Designing a nanobody against an acyl carrier protein

The binder covers a mostly helical surface of an acyl carrier protein from Actinomycetota, where greasy and aromatic side chains lie among polar ones and a loop adjoins at the N-terminus. All structures and binding effects here are calculated, and only experiments could confirm them.

Target: MATQHSPADDIVYDLVSVQYHALQGAENNDKYREDAHDHAEVREFFEEVAKQDAWRAQRCHELLANLTGGGKGLG

Starting nanobody: QVKLEESGGGLVQAGRSLRLSCAASEHLYNVLGLGWFRQAPGKERESVAVIISIGGPTSYADSVKGRFTISRDNAKKTLYLQMNSLKPEDTAVYYCAAFYDDEYGTISWGQGTQVTVSS

Modelled complex:
């Protein structure tokens, strides 16, 4: 039993994976913006990427909180 | 892959506390997150708490928020679930899980530990 996946378990995995990668991107972004310190347009893009990562991480957090007891949180 | 072993379950009166532990066989590399799940008799397994490997954000089921706390000790390779103010509806087999960063979406499960909360 403990080794079997269910669709509900897989959805939790998928949200964990998306949240992890968003947080990793946010952590890496400090380096990316510093690397682009002399390239304003590229630095501005990395600032936008950081905002998108933050939003994605927050949405995953909210969705994970809503999954118990029946997976109600996809809205 | 990490091998996981739960401990700390048992019979406890409602209102009391238990702490579950999950020992990992090796340091947790390439693991996206860790979690506790539970399965009550006749019900599907459900997630209880999750902690993300980067930064450590935690998420909880509504039914346990404010009562349960997930935490980890990397030096001891151990995941914890502190369960306070236990209720009969918390009765279940509790499983720890590790979410591997691989192409298959691998979840590694422990064997489970029984928690029984009497009224």
């Amino acid at each position: 039993m403990a080794t079997q996946h269910s669709p509900a378990d897989d959805i939790v995995y998928d949200l964990v994976s998306v949240q992890y990668h968003a947080l990793q991107g946010a952590e890496n972004n400090d380096k990316y913006r510093e690397d682009a310190h002399d390239h304003a347009e590229v630095r501005e893009f990395f600032e936008e990427v950081a905002k998108q990562d933050a939003w994605r991480a927050q949405r995953c957090h909210e969705l994970l909180a809503n999954l118990t007891g029946g997976g109600k949180g996809l809205g | 892959q990490v091998k996981l072993e739960e401990s700390g379950g048992g019979l406890v009166q409602a209102g009391r506390s238990l702490r579950l532990s999950c020992a990992a066989s090796e340091h947790l590399y390439n693991v996206l997150g860790l979690g506790w799940f539970r399965q009550a008799p006749g019900k599907e397994r459900e997630s209880v708490a999750v902690i993300i490997s980067i930064g450590g954000p935690t998420s909880y089921a509504d039914s346990v928020k404010g009562r349960f706390t997930i935490s980890r000790d990397n030096a001891k390779k151990t995941l914890y679930l502190q369960m306070n103010s236990l209720k009969p509806e918390d009765t279940a087999v509790y499983y720890c899980a590790a979410f591997y960063d691989d192409e298959y979406g691998t979840i590694s499960w422990g064997q489970g530990t029984q928690v029984t909360v009497s009224s």

Numbering is sequential along each chain, not by an antibody scheme. Residues are the binder's unless marked as the target's. Each variant is made from and compared with the template, the best design so far.

1. Q: L32 in CDR1 rests against target Y13, S17 and Y20, and the backbone of Y100 in CDR3 hydrogen-bonds to target Y13. What does L32D+Y100A do? A: The variant is predicted to bind more weakly, and its position on the target is uncertain. A charge between two tyrosine rings is probably costly, though the loss of the ring at 100 may also matter.

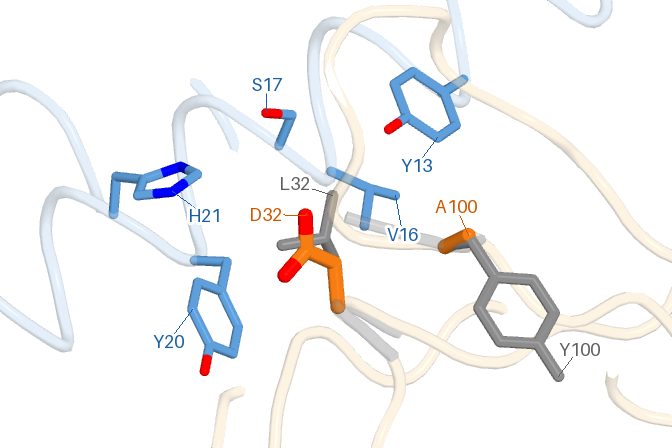
L32D+Y100A overlaid on the template's pose near target Y13, S17 and Y20, with old side chains gray, new ones orange and target residues blue. These views use one predicted model apiece and draw its polar contacts as dashes; the text follows the consensus of the predictions, so the two can differ.

2. Q: G33 in CDR1 grazes target V16, while I107 in CDR3 lies against target H5, D9 and Y13. How does G33F+I107Q fare? A: The pair is expected to hurt, and no reliable binding geometry emerges. A ring may not fit where glycine sat, and glutamine offers the target tyrosine less greasy surface.

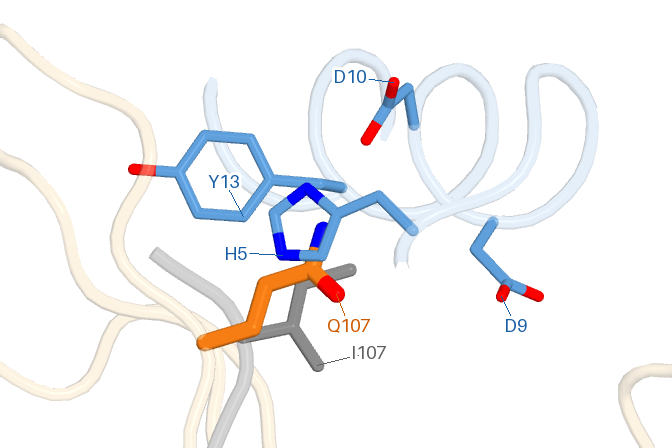
I107Q overlaid on the template's pose near target H5, D9 and Y13.

3. Q: In CDR2, S53 touches target Y20, and I54 touches target Y20, L23 and Q24. What follows from S53R+I54L? A: Weaker binding is predicted, with no trustworthy placement. Arginine adds bulk and charge, and leucine moves the branch point outward; either could disturb the fit around target Y20.

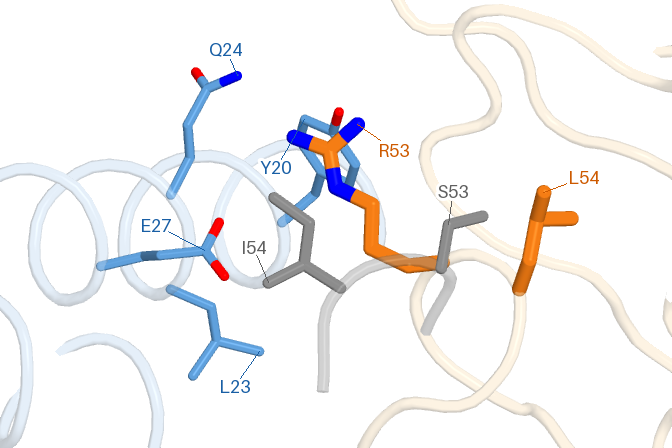
S53R+I54L overlaid on the template's pose near target Y20, L23 and Q24.

4. Q: V50 in CDR2 just reaches target V12 and V16, and D101 in CDR3 brushes target Y13 and H21. What about V50L+D101R? A: These changes are predicted to destabilize the complex, leaving its arrangement in doubt. Crowding at 50 or the reversed charge at 101 could be responsible, but such faint contacts settle nothing.

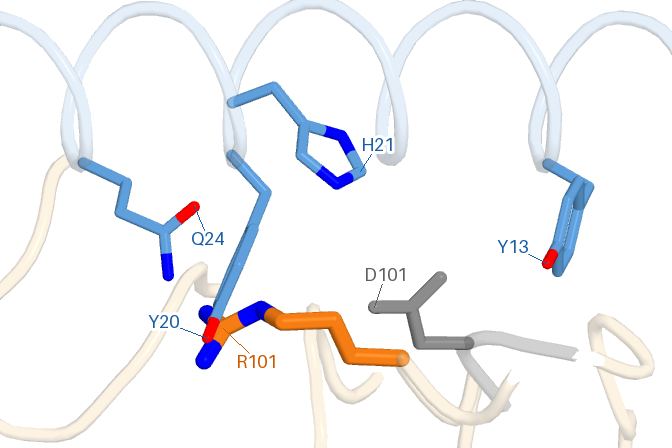
D101R overlaid on the template's pose near target Y13 and H21.

5. Q: T106 in CDR3 skims target Y13, and I107 meets target H5, D9 and Y13. Does T106N+I107V help or hurt? A: It is expected to hurt, and the docking is unreliable. Valine is a carbon shorter and may cover less of the target, although the asparagine cannot be ruled out.

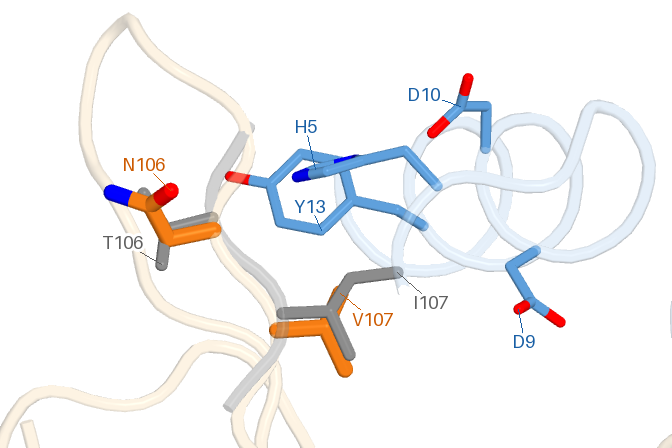
T106N+I107V beside target H5, D9 and Y13.

6. Q: G33 lies at the edge of target V16, and F99 in CDR3 spreads over target V12, Y13 and V16. What is the effect of G33F+F99L? A: The model predicts weaker binding and finds no dependable orientation. A new ring at 33 apparently does not make up for removing one at 99, and it may itself be an obstacle.

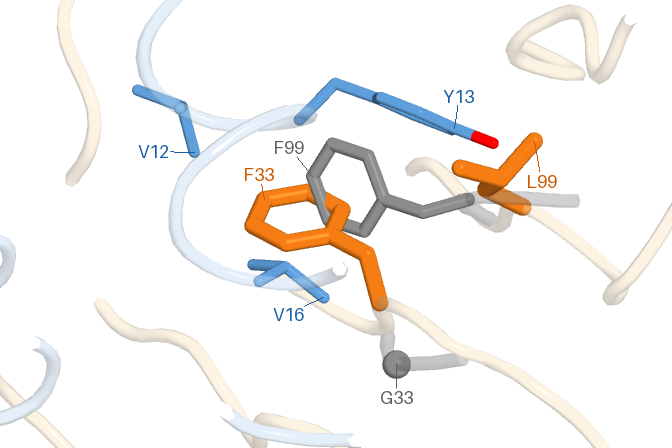
G33F+F99L overlaid on the template's pose near target V12, Y13 and V16.

7. Q: L32 contacts target Y13, S17 and Y20, while D101 lightly touches target Y13 and H21. How does L32A+D101N compare? A: It is predicted to destabilize the complex, with the placement unresolved. Alanine probably leaves a gap between the tyrosines, though neutralizing D101 could contribute.

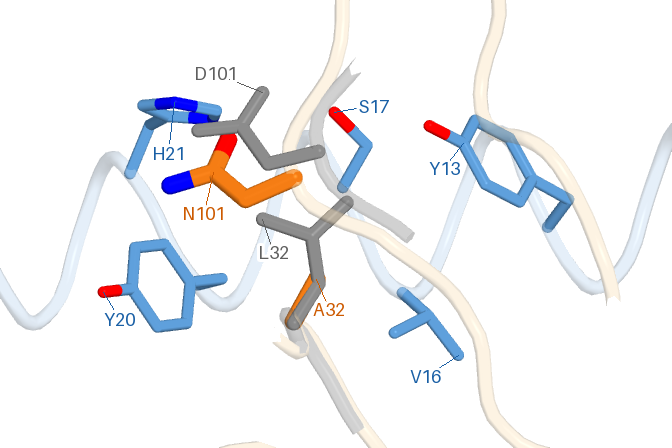
L32A+D101N overlaid on the template's pose near target Y13, Y20 and H21.

8. Q: L32 spans target Y13, S17 and Y20, and D102 in CDR3 grazes target Y13. What happens with L32Y+D102F? A: Both rings together are expected to hurt, and the model cannot seat the binder with confidence. Aromatic neighbors do not guarantee stacking, and tyrosine may be too large for leucine's space.

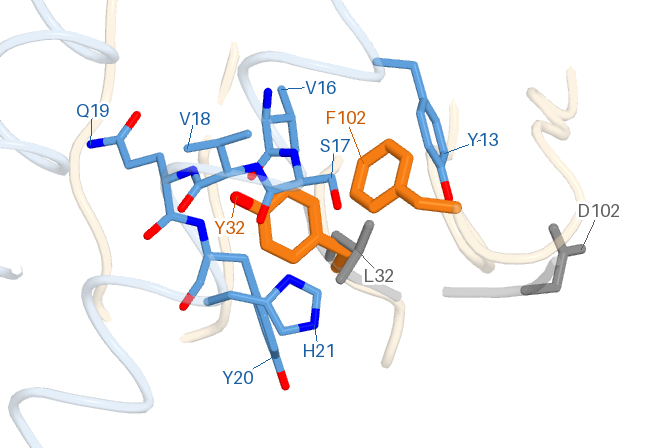
L32Y+D102F overlaid on the template's pose near target Y13, S17 and Y20.

9. Q: T58 in CDR2 has a faint contact with target H61, and L32 sits against target Y13, S17 and Y20. What does L32R+T58Q bring? A: Binding is predicted to be weaker, in an uncertain geometry. Arginine can lie against aromatic rings, but its length and charge may suit this spot poorly. The glutamine's share is unknown.

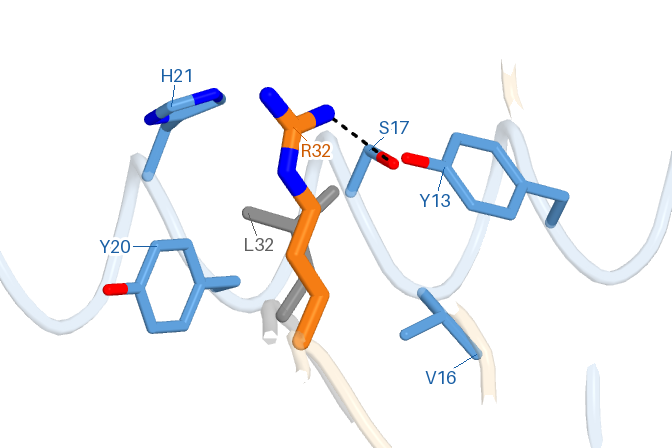
L32R beside target Y13, S17 and Y20.

10. Q: V31 in CDR1 brushes target Y20, and S53 rests on the same ring. What comes of V31M+S53I? A: Predicted binding is essentially unchanged, so the template stays. M31 remains marginal, I53 makes no lasting target contact, and S59 picks up target L64. The added greasy surface seems to go largely unused.

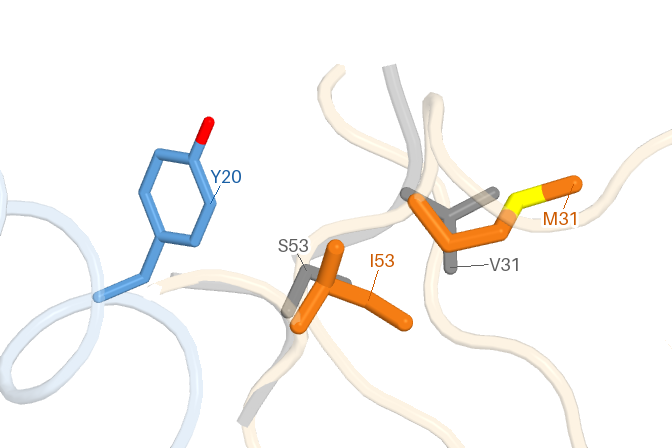
V31M+S53I beside target Y20.

11. Q: L32 meets target Y13, S17 and Y20, and F99 covers target V12, Y13 and V16. What is expected of L32E+F99P? A: The variant is predicted to bind more weakly and cannot be placed reliably. Glutamate brings charge to a largely nonpolar patch, while proline removes an aromatic ring and constrains the backbone; either is a plausible cause.

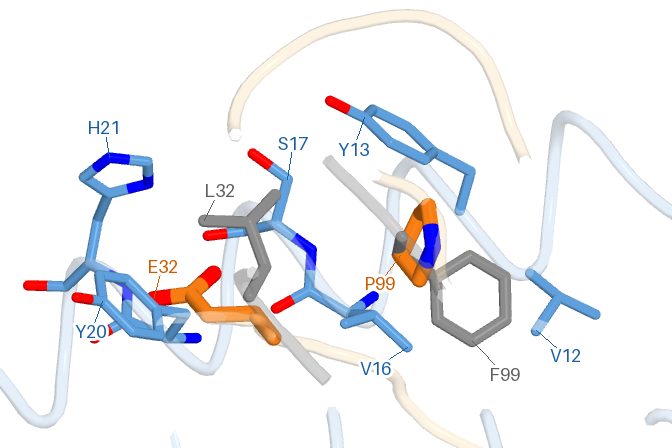
L32E+F99P overlaid on the template's pose near target V12, Y13, V16 and Y20.

12. Q: I54 contacts target Y20, L23 and Q24, and S59 in CDR2 hydrogen-bonds to target H61. How does I54V+S59N fare? A: It is predicted to bind much more tightly and becomes the template. V54 keeps those contacts and adds target E27. N59 hydrogen-bonds to both target Q19 and H61 and touches target L64. Elsewhere, S47 meets target V12, V50 settles on target V16, and D62 forms a backbone-to-backbone hydrogen bond with target A65, while I107 leaves target H5. The longer amide probably bridges two helical stretches, and the smaller valine may allow closer seating, but their shares cannot be separated.

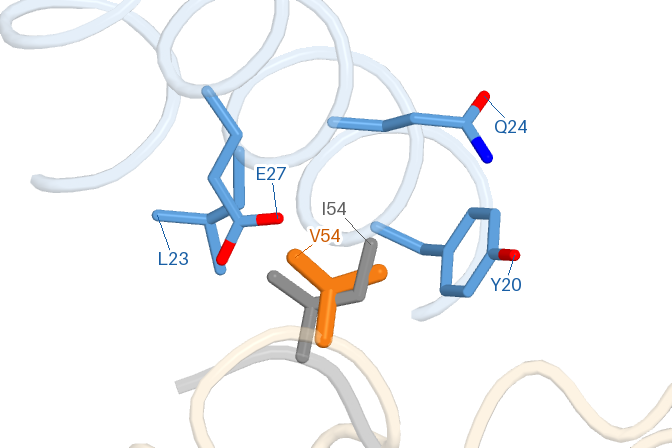
I54V beside target Y20, L23, Q24 and E27.

13. Q: S53 touches target Y20, and Y100 bonds through its backbone to target Y13. What does S53W+Y100F do? A: These changes are expected to hurt. W53 still touches target Y20 and F100 keeps the backbone bond, but V54 loses target E27. The bulky tryptophan may nudge CDR2 aside without reaching anything new.

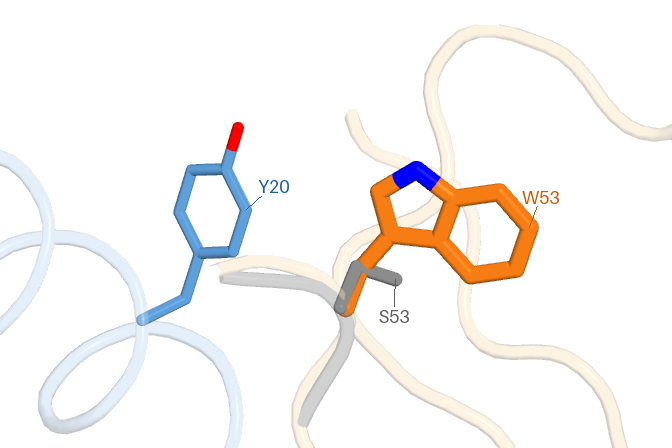
S53W beside target Y20.

14. Q: I52 in CDR2 reaches target V16, Q19, Y20 and L23, and S53 adjoins target Y20. What follows from I52T+S53I? A: The complex is predicted to be destabilized. T52 retains only target Q19 and Y20, I53 stays on target Y20, and V54 loses target L23 and Q24. L32 trades target Y13 for V16, and V50 gains target L64. Since S53I was tolerated in variant 10, on the earlier template, the smaller, more polar threonine is the likelier cause.

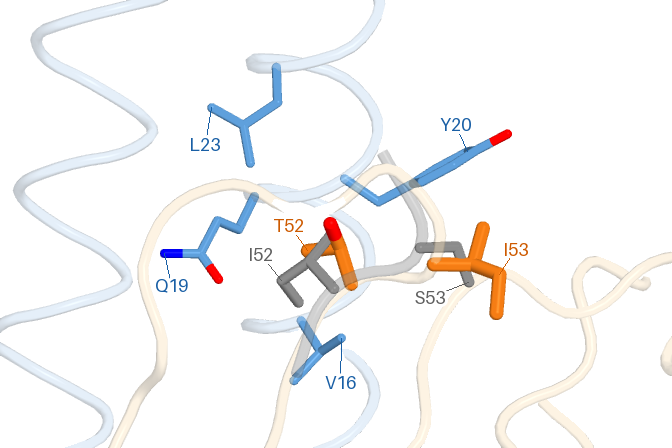
I52T+S53I beside target V16, Q19, Y20 and L23.

15. Q: L32 lies on target Y13, S17 and Y20, while N59 bonds to target Q19 and H61 and touches target L64. How does L32I+N59S compare? A: Much weaker binding is predicted. I32 keeps leucine's contacts and adds target V16, but S59 loses the bond to target Q19. The contacts of S47, V50 and D62 with target V12, V16 and A65, respectively, fall away, and I107 returns to target H5. This largely undoes the gains of variant 12 despite keeping V54, which points to N59 as an anchor, although isoleucine's shape may also cost something.

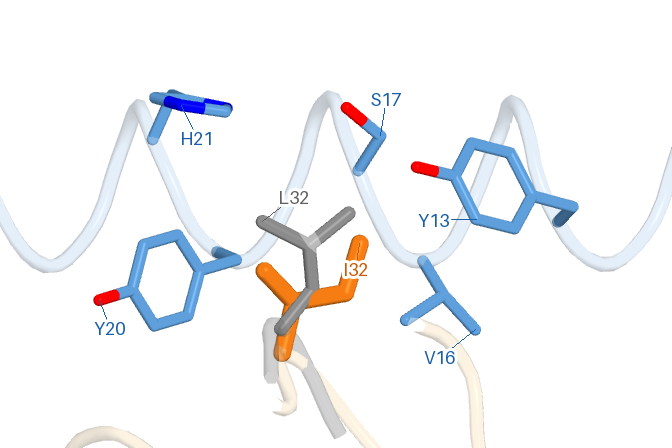
L32I beside target Y13, V16, S17 and Y20.

16. Q: V54 touches target Y20, L23, Q24 and E27, and F99 lies over target V12, Y13 and V16. What about V54W+F99G? A: The pair is expected to hurt badly, and no credible bound arrangement is found. Glycine removes all side-chain cover from a hydrophobic patch, and tryptophan may overfill a place where valine fits.

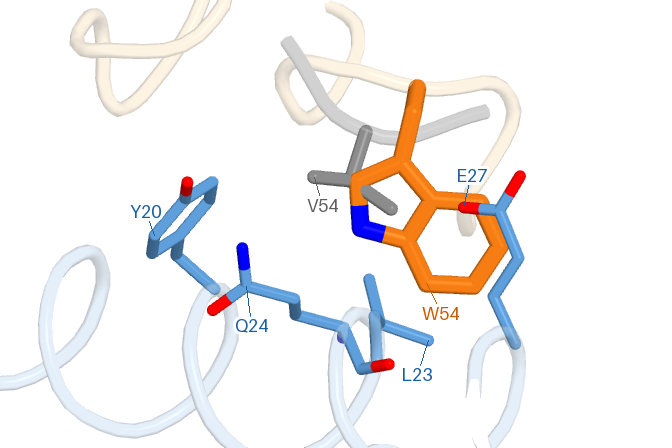
V54W overlaid on the template's pose near target Y20, L23, Q24 and E27.

17. Q: L32 contacts target Y13, S17 and Y20, and I107 contacts target D9 and Y13. What is the effect of L32V+I107R? A: It is predicted to destabilize the complex greatly. V32 reaches only target V16 and Y20, and I52 loses target V16. R107 keeps target Y13, exchanges target D9 for H5 and forms a salt bridge with target D10, while R45 bonds to the backbone of target Q4. The new polar links apparently cannot repay the lost packing, perhaps because water competes for them.

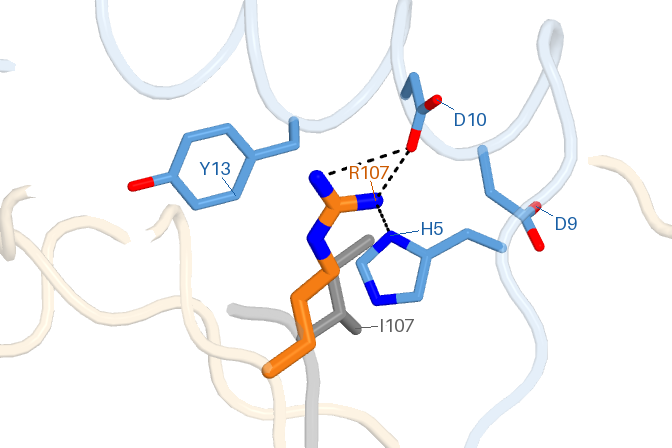
I107R beside target H5, D9, D10 and Y13.

18. Q: P57 in CDR2 touches target L23, and the backbone of Y100 bonds to target Y13. What happens with P57F+Y100M? A: This variant is predicted to bind more tightly and becomes the template. F57 extends across target Q19, L23 and H61, and M100 keeps the backbone bond. R45 gains a hydrogen bond to the backbone of target Q4, and E46 gains one to target T68. The ring probably fills space that proline could not reach, though methionine may contribute too.

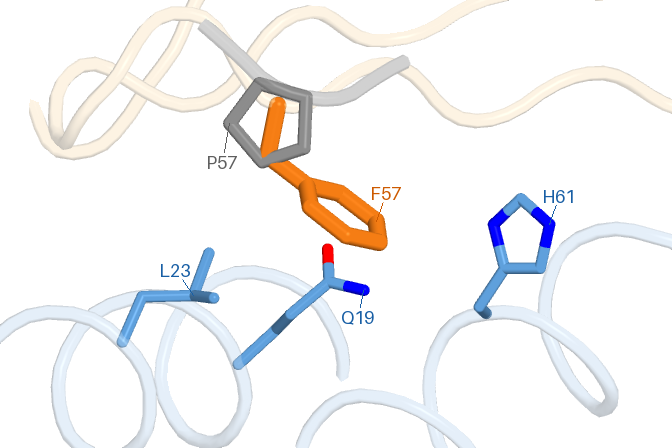
P57F beside target Q19, L23 and H61.

The best design overall carries I54V+P57F+S59N+Y100M. It is predicted to bind much more tightly than the starting nanobody, with a confidently modelled interface.

Final nanobody: QVKLEESGGGLVQAGRSLRLSCAASEHLYNVLGLGWFRQAPGKERESVAVIISVGGFTNYADSVKGRFTISRDNAKKTLYLQMNSLKPEDTAVYYCAAFMDDEYGTISWGQGTQVTVSS

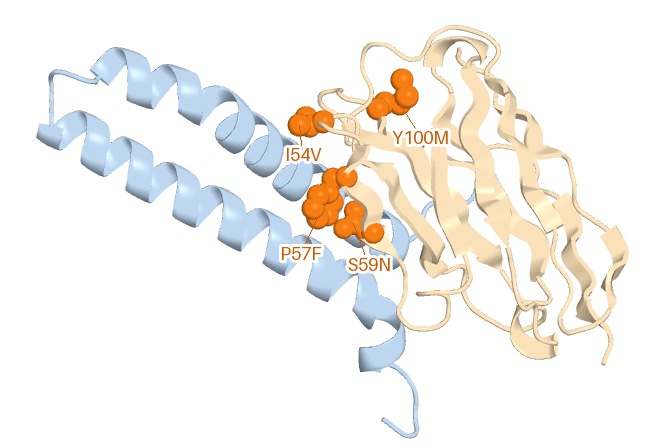
The whole final complex, with the target pale blue, the binder pale orange and side chains that differ from the start as orange spheres.

The predictions favor well-fitted hydrophobic cover along the target helix from V12 to L23: leucine at 32 against target Y13 and Y20, phenylalanine at 99 over target V12, Y13 and V16, and isoleucine at 52 across target V16 through L23. In CDR2 they favor a compact valine at 54, a ring at 57 and an asparagine at 59 that links target Q19 and H61. Position 100 bonds through its backbone with tyrosine, phenylalanine or methionine alike. The framework completes the interface, with F37 on target V12, R45 pairing with target D9, and E46 and D62 bonding to target T68 and A65.

The predictions argue against replacing L32, F99 or I107, putting a ring at 33, enlarging 54, shrinking 52 or 59, or giving up packing for a salt bridge. Because every variant carries two changes, these preferences for single positions remain inferences.